# Recognizing a mixed polar and nonpolar surface on LolD

A binder that covers nonpolar side chains gains by shielding them from water, but any polar group buried along the way needs a new partner. The site studied here posed both demands, with leucines, prolines and phenylalanines set among amides, histidines and charged groups. It belonged to the lipoprotein-releasing system ATP-binding protein LolD from the PVC group, and the binder was an 86-residue helical miniprotein. None of these binders was made or assayed, and all structures and binding effects are predictions.

Target sequence: MTNLTAPSGHPALVVQDLSREFSNGSETLHILQGVGFTANTGEAIAITGPSGCGKSTLLQILGVLDHPTSGTVSLEGEDPFAMDVTQQAQFRNEKIGFIFQDHHLLPQLTVLENVLLPALPHRGISNEVRERALMLLDQVGLTARMDHKPAQLSGGERQRTAVCRALINRPRLLLADEPTGNLDPATAETVGKLLVALALESHSILLCVTHSEAMAQSYPRRCYLKAGQLVENP

Starting binder: MNKEELRLIKALMESIVPLDEEKDEAIDEFIEELEEEFDDEDDDEDPSEEFRKVLSKLWSFVKKLAAGSVDEEEARKKFEKYLIIL

This is the structural model for those sequences.
Amino acid sequence: MTNLTAPSGHPALVVQDLSREFSNGSETLHILQGVGFTANTGEAIAITGPSGCGKSTLLQILGVLDHPTSGTVSLEGEDPFAMDVTQQAQFRNEKIGFIFQDHHLLPQLTVLENVLLPALPHRGISNEVRERALMLLDQVGLTARMDHKPAQLSGGERQRTAVCRALINRPRLLLADEPTGNLDPATAETVGKLLVALALESHSILLCVTHSEAMAQSYPRRCYLKAGQLVENP
Amino acid sequence: MNKEELRLIKALMESIVPLDEEKDEAIDEFIEELEEEFDDEDDDEDPSEEFRKVLSKLWSFVKKLAAGSVDEEEARKKFEKYLIIL
């Protein structure tokens, strides 16, 4: 029996030679210079590196919020950058969950409504989607808050809401950009652990950009971005 | 489109455009038009494609509601920001 030693099929995420350049008059800034890596479903990767080194740029490209200068991305065999704008928006909605440092909750929506929002363009708000939203909120301890608006929440509660929202459509790729960067250390630890646990349970690939070495060390895979290049740490 | 979906669309518009009594009435009329146009009885239509039509109408309406004011650019920025969530 060799099933335990055999790799599963092809990686769910394949990034090859990904580059991003910004022109500044007579200068060209090479923010990403041939970034490559792979990830399987259920893996979590922390990405660290010096301030301003391109970590957020990498996540914006992988989230289909920016276009690479060159290189390819394949998620479950699909390259979003070979798609038109309409197809990219659908791909982003169906395949990608994004958690921002500044949560981006809509202030006029309750907690529950914020979590449901990405399902509007997906398959609509069915009873099953609503039950999933309630389940996610229960898992992060926000059931009692579900009818509250963001202004009534702590920073940690706002981020937990954003985590649930990112997971409502069962994305294959979950991208977190400094997801606990605005939180006190104790709250950051709590939210960070919930994020990883929920991503694993959902069988998503989690990519987390963070300056927190404590958070990064809790991840099974760790990468360092410097001088436009991503290197996996042993 | 069901009632919960229309409520979310209304709340999204209210998050983008500063509320006053005149805009509230215009938003309610727009929601009624969406409800008539996108009846739940058409089960064969792809929900994602239906919502793209709604989103186009929503953006056109938001631009009209904010037109000619200093708020137009801020409404555009909020709309683009919230599109990322959608």

In the starting model, binder helix 1 lay along the target's L106, L109, L120 and I125, forming salt bridges to E113 and R130. Helix 3 met the target around P121, while helix 4 and the terminal residue reached L65, F100, H104 and L117. Each variant was built on the current lead, initially this design, and compared with it. Edited residues belong to the binder, and the partners they touch belong to the target.

## P47Q, F51M and I85F

Binder P47 rested against R123, F51 against L120 and P121, and I85 against H104 and R165. With all three replaced, predicted affinity rose sharply, and this variant became the current lead.

F85 kept the isoleucine's partners and added the target's F100, while its neighbor I84 gained F98. M51 preserved the contacts at its position, and Q47 only grazed R123. An aromatic ring plausibly suited a patch containing phenylalanine and histidine, although the gain belonged to the edits jointly.

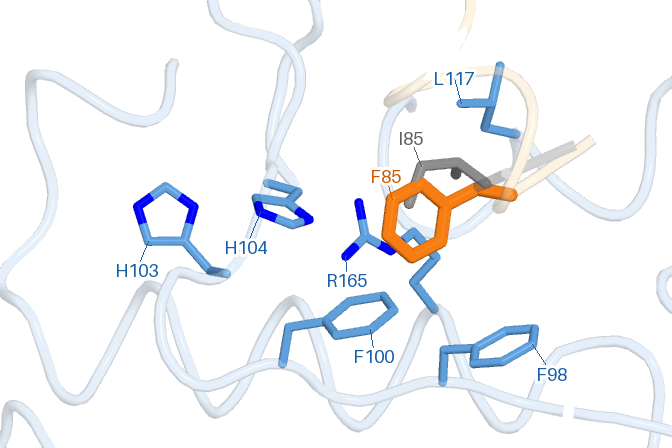
I85F near the target's F98, F100, H104 and R165, with the old side chain gray, the new one orange and target residues blue. Each close-up shows one of several predicted models, with close polar atoms joined by dashes; the text counts only contacts that most of the models share.

## E5Y and F85L

E5 lay against L120 and I125 and hydrogen-bonded to the I125 backbone, while F85 touched F100, H104 and R165. The variant was far inferior by the score.

Y5 lost its hold on I125, and L85 gave up F100 and H104, touching L117 and R165 instead. Nonpolar character alone apparently could not replace a backbone hydrogen bond and a well-fitted ring.

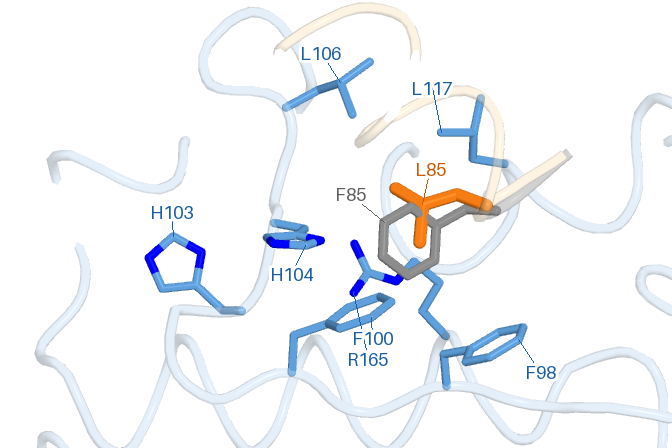
F85L among the target's F100, H104, L117 and R165.

## E5S, S15Y and K81R

These edits replaced E5 at L120 and I125, K81 at H104, and S15, which touched L106, P107 and Q108 and hydrogen-bonded to the Q108 backbone. The calculation strongly disfavored them.

R81 still met H104, but S5 scarcely reached its partners, and Y15 kept its neighbors without the hydrogen bond. Losing bonds to the target backbone at both ends of helix 1 was a likely cost.

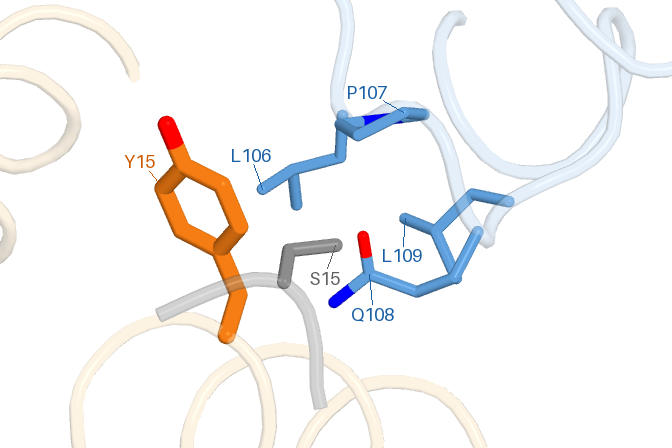
S15Y beside the target's L106, P107, Q108 and L109.

## L12F and S48H

L12 touched L106, and S48 hydrogen-bonded to the P121 backbone. The pair was predicted to improve binding and was carried forward in a new lead.

F12 spanned L106 and L117. H48 retained the bond to P121, added a backbone-to-backbone bond there, lay against Q90, N93 and P121, and hydrogen-bonded to E94. Binder Q47 also gained a bond to the L120 backbone. Each larger side chain seemed to match its surroundings, a nonpolar ring between leucines and a polar ring among polar groups, though their shares were not separated.

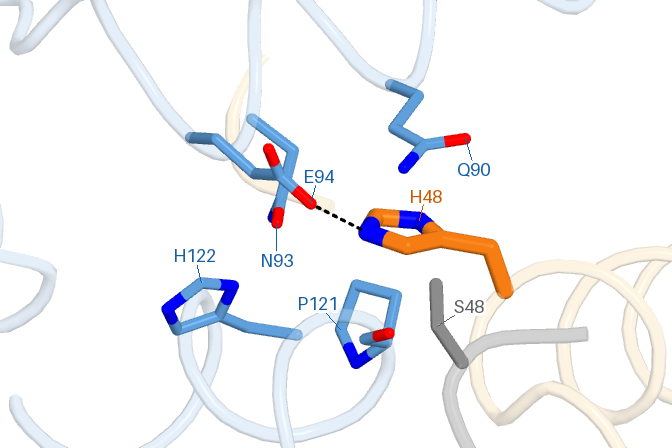
S48H with the target's Q90, N93, E94 and P121.

## E14K and F85D

E14 leaned on Q108, and F85 occupied the patch formed by F100, H104 and R165. Predicted affinity fell steeply.

The binder shifted. D85 left the patch for L65 and a salt bridge with R92, K14 found no lasting partner, and the bridge from binder R7 to the target's E113 disappeared. The new ion pair evidently did not repay the contacts surrendered.

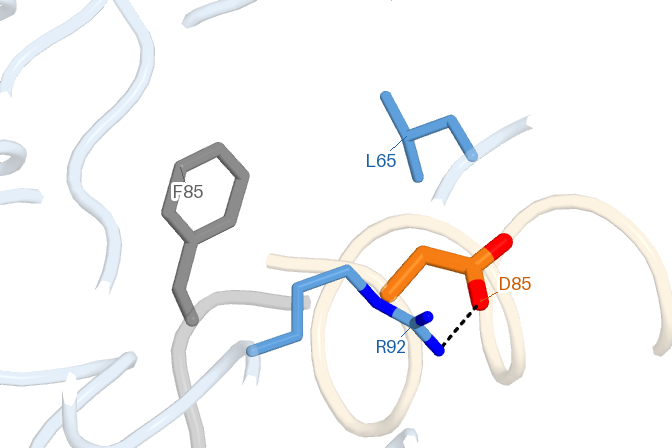
F85D with the target's L65 and R92, the old binder superimposed on the new pose.

## L8Y, F12Y and L19V

L8 nestled among E113, L117, L120 and I125, F12 bridged L106 and L117, and L19 only brushed Q108. By the score, this variant was markedly inferior.

Y8 reached L109 and L116 but lost I125, Y12 lost L117, and V19 had no stable contact. Binder E5 also lost its bond to I125. The tyrosines may have been too bulky or too polar for this leucine-rich surface, even with the extra neighbors at position 8.

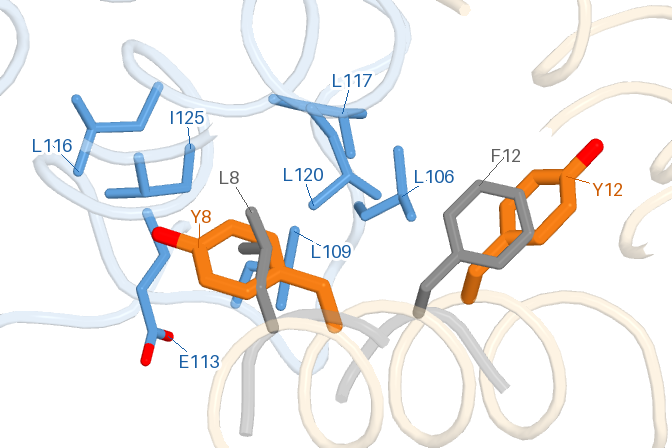
L8Y and F12Y against the target's L106, L109, L116, L117, L120 and I125.

## N2I, A11M and L86E

N2 made only glancing contact with I125, A11 sat against L109, and L86 covered L117 and P121. Together the edits were predicted to impair binding severely.

The binder could not be placed reliably, so its new contacts were unknown. A carboxylate on a nonpolar patch or crowding at position 11 might have been responsible.

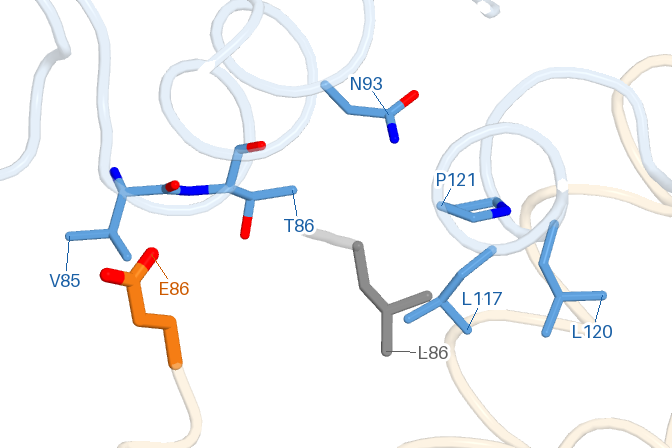
L86E near the target's N93, L117, L120 and P121, the variant superimposed on the earlier design's pose.

## K81N and F85K

Both K81 and F85 touched H104, and the ring also met F100 and R165. The variant was heavily disfavored by the calculation.

N81 made no persistent contact, and K85 had only a hydrogen bond from its backbone to R92. Farther away, binder S15 lost its bond to Q108. Lysine probably fitted poorly in a partly aromatic patch bordered by arginine, though the edit at 81 may also have contributed.

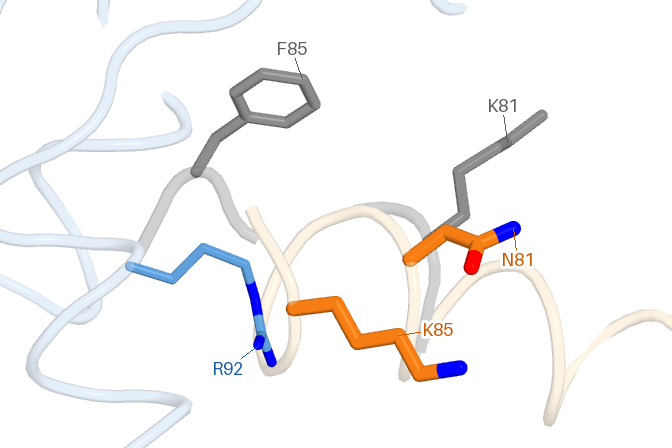
F85K and K81N with the target's R92, the old binder superimposed on the new pose.

## L8Q and I84F

L8 contacted E113, L117, L120 and I125, while I84 fitted against L65, F98 and F100. A large fall in predicted affinity followed their replacement.

No dependable arrangement of the complex emerged. Glutamine may have brought an unsatisfied amide among the leucines, or phenylalanine may have overfilled the space at 84.

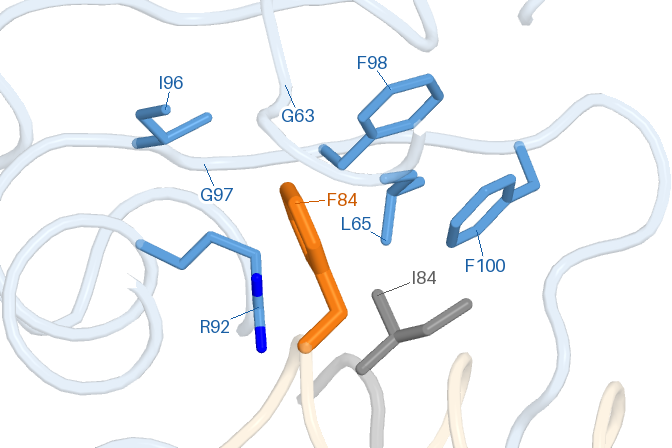
I84F near the target's L65, R92, F98 and F100.

## E4D and F85E

E4 touched I125 and formed a salt bridge with R130, and F85 lay on F100, H104 and R165. This combination scored as far inferior to the current lead.

D4 kept both interactions, which cast suspicion on E85. Like aspartate before it, E85 moved to L65 and R92 as the binder shifted, and helix 1 lost contacts with the target's L106, Q108 and L109. The nearby R165 apparently did not make this a good place for an acid.

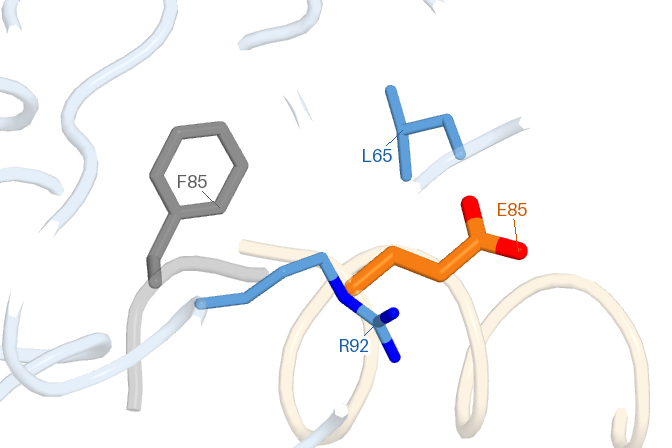
F85E with the target's L65 and R92, the old binder superimposed on the new pose.

## H48E and Y82I

H48 engaged Q90, N93, E94 and P121, while Y82 rested on L106. The edits were predicted to impair binding greatly.

E48 merely skimmed H122 and R123, I82 hardly reached L106, and binder Q47 lost its bond to L120. Glutamate could not donate hydrogen bonds as histidine had, and the target's E94 may have repelled it.

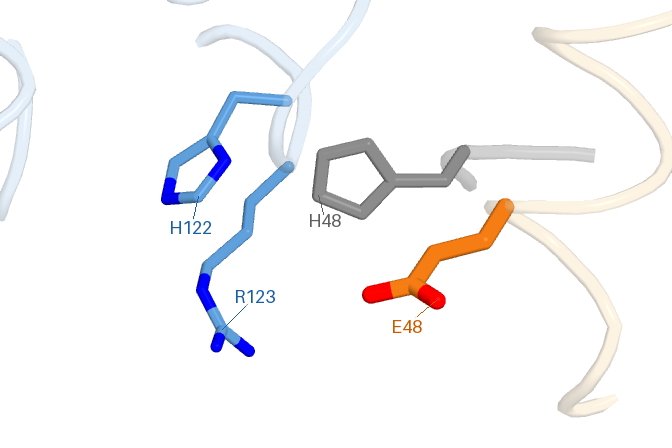
H48E with the target's H122 and R123, the old binder superimposed on the new pose.

## F12M, K81N and F85T

F12 joined L106 to L117, K81 touched H104, and F85 covered F100, H104 and R165. Predicted affinity fell a long way.

The model gave no trustworthy placement. Removing aromatic rings from two separate helices at once plausibly left too little nonpolar contact to seat the binder.

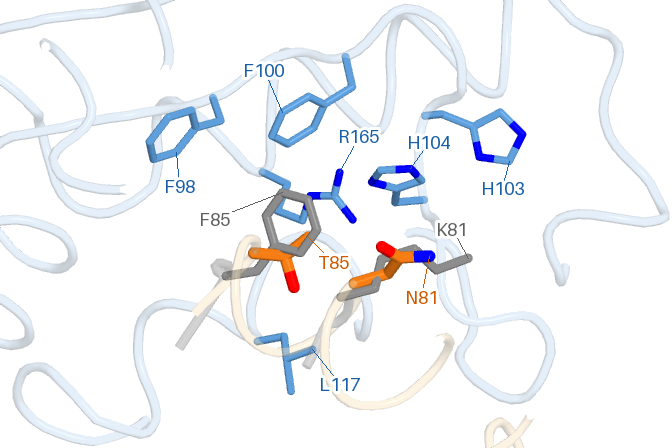
F85T and K81N near the target's F100, H104 and R165.

## D43P and R52Q

D43 lay in a loop with no regular target partner, and R52 touched T86. The score was essentially unchanged, and the current lead was retained.

P43 likewise stayed off the target, and Q52 just brushed A89. Both positions appeared peripheral to recognition.

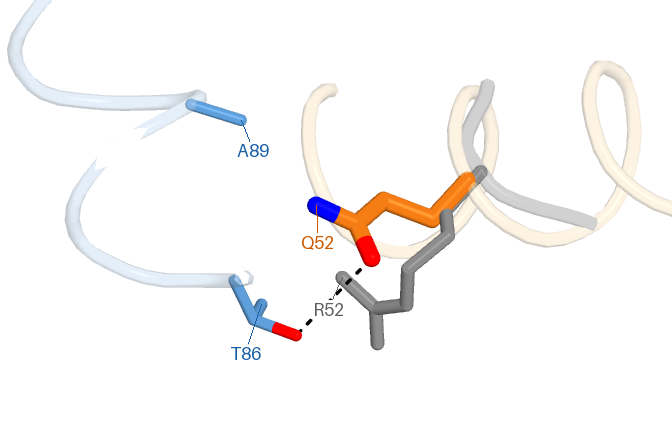
R52Q beside the target's T86 and A89.

## E5W and Y82T

E5 met L120 and I125, bonding to the latter's backbone, and Y82 lay against L106. The calculation disfavored this variant by a wide margin.

Its position on the target was too uncertain to read contacts from. Earlier variants suggested that losing either the bond at 5 or the tyrosine's reach at 82 could have mattered.

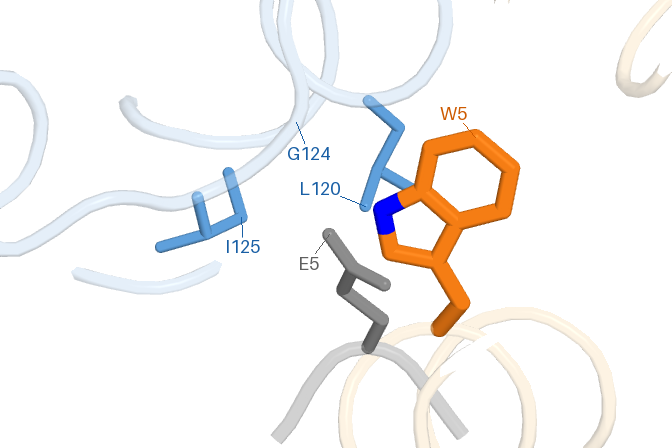
E5W near the target's L120, G124 and I125.

## E5F and Q47R

E5 held L120 and I125, while Q47 hydrogen-bonded to the L120 backbone and touched P121, H122 and R123. The result was much inferior by the score.

F5 retained only L120. R47 kept the glutamine's neighbors but lacked its hydrogen bond and brought a positive charge close to R123. Binder F12 also lost L117. Either edit could have been costly, although every variant that replaced E5 had fared badly.

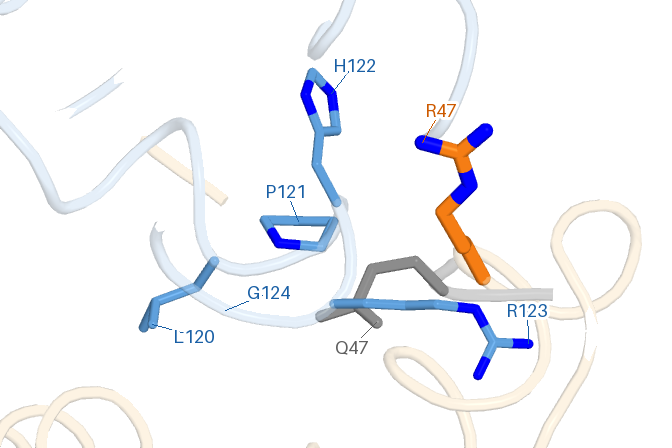
Q47R among the target's L120, P121, H122 and R123.

## Q47R and A66L

Q47 again started with its bond to L120 and its contacts with P121, H122 and R123, whereas A66 had no consistent target partner. Predicted affinity rose, and both edits passed into the current lead.

Here R47 kept the bond to the L120 backbone and lay along R123 and G124. Binder L8 gained L116, H48 lost its backbone-to-backbone bond with P121, and L66 remained off the target. These contacts did not clearly explain the gain. Arginine was nevertheless acceptable at 47 in this setting, pointing to E5F as the likelier problem in the preceding variant.

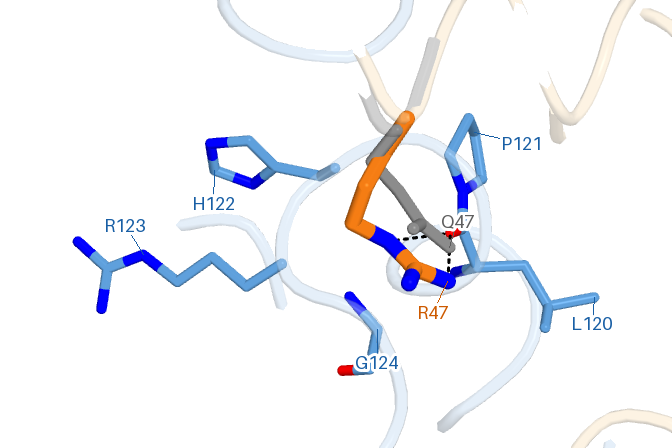
Q47R with the target's L120, R123 and G124.

## R7K, A11I and S15V

R7 paired with E113, A11 touched L109, and S15 lay against L106, P107 and Q108 with a bond to the Q108 backbone. These edits were predicted to impair binding substantially.

K7 preserved the salt bridge and I11 added Q108, but V15 lost P107 and the hydrogen bond. Binder L8 and F12 both lost L117. The branched side chains may have pushed helix 1 out of its close fit.

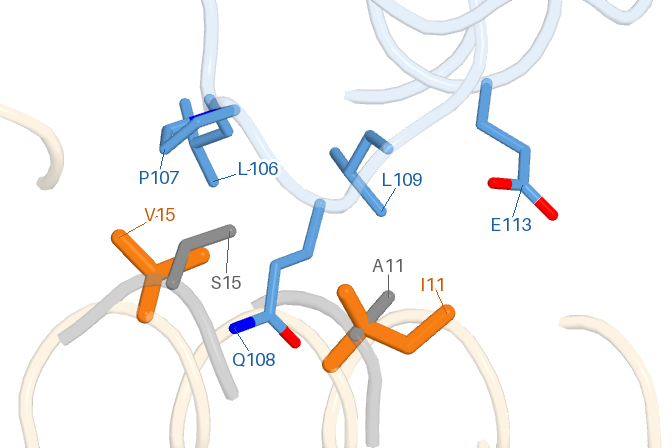
S15V and A11I beside the target's L106, P107, Q108 and L109.

## The resulting design

The best design overall was the variant that added Q47R and A66L. It differed from the start by L12F, P47R, S48H, F51M, A66L and I85F, was far superior by the score, and had a confidently modelled interface.

Final binder: MNKEELRLIKAFMESIVPLDEEKDEAIDEFIEELEEEFDDEDDDEDRHEEMRKVLSKLWSFVKKLLAGSVDEEEARKKFEKYLIFL

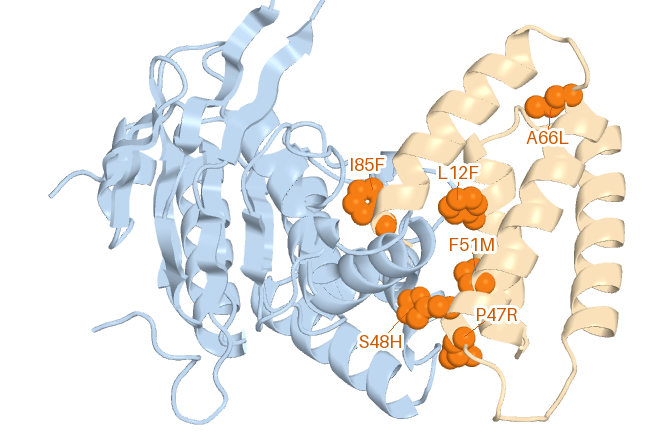
The final complex, with the target pale blue, the binder pale orange and side chains that differ from the start as orange spheres.

## What this surface asks of a binder

Because edits always came in groups, preferences at single positions remain inferences. The predictions favored a nonpolar core, with binder L8 and F12 covering the target's leucines at 106, 116, 117 and 120, and M51 and L86 meeting P121. They also favored binder I84 against L65, F98 and F100, and a phenylalanine at 85 against F100, H104 and R165. Binder K81 and Y82 flanked this region, touching H104 and L106.

Around that core, the calculation favored polar residues that bonded to the target backbone: E5 to I125, S15 to Q108, glutamine or arginine at 47 to L120, and H48 to P121, with a further bond to the side chain of E94. An acid at binder position 4 and a base at 7 complemented the target's R130 and E113. Binder positions 43 and 52 appeared tolerant.

The predictions argued against charged or smaller residues at 85, polar groups at 8, 12 and 86, an acid at 48, smaller residues at 81 and 82, and added bulk at 11, 15 and 84. Variants that traded the hydrogen bonds at 5 or 15 for larger nonpolar or aromatic side chains were consistently disfavored.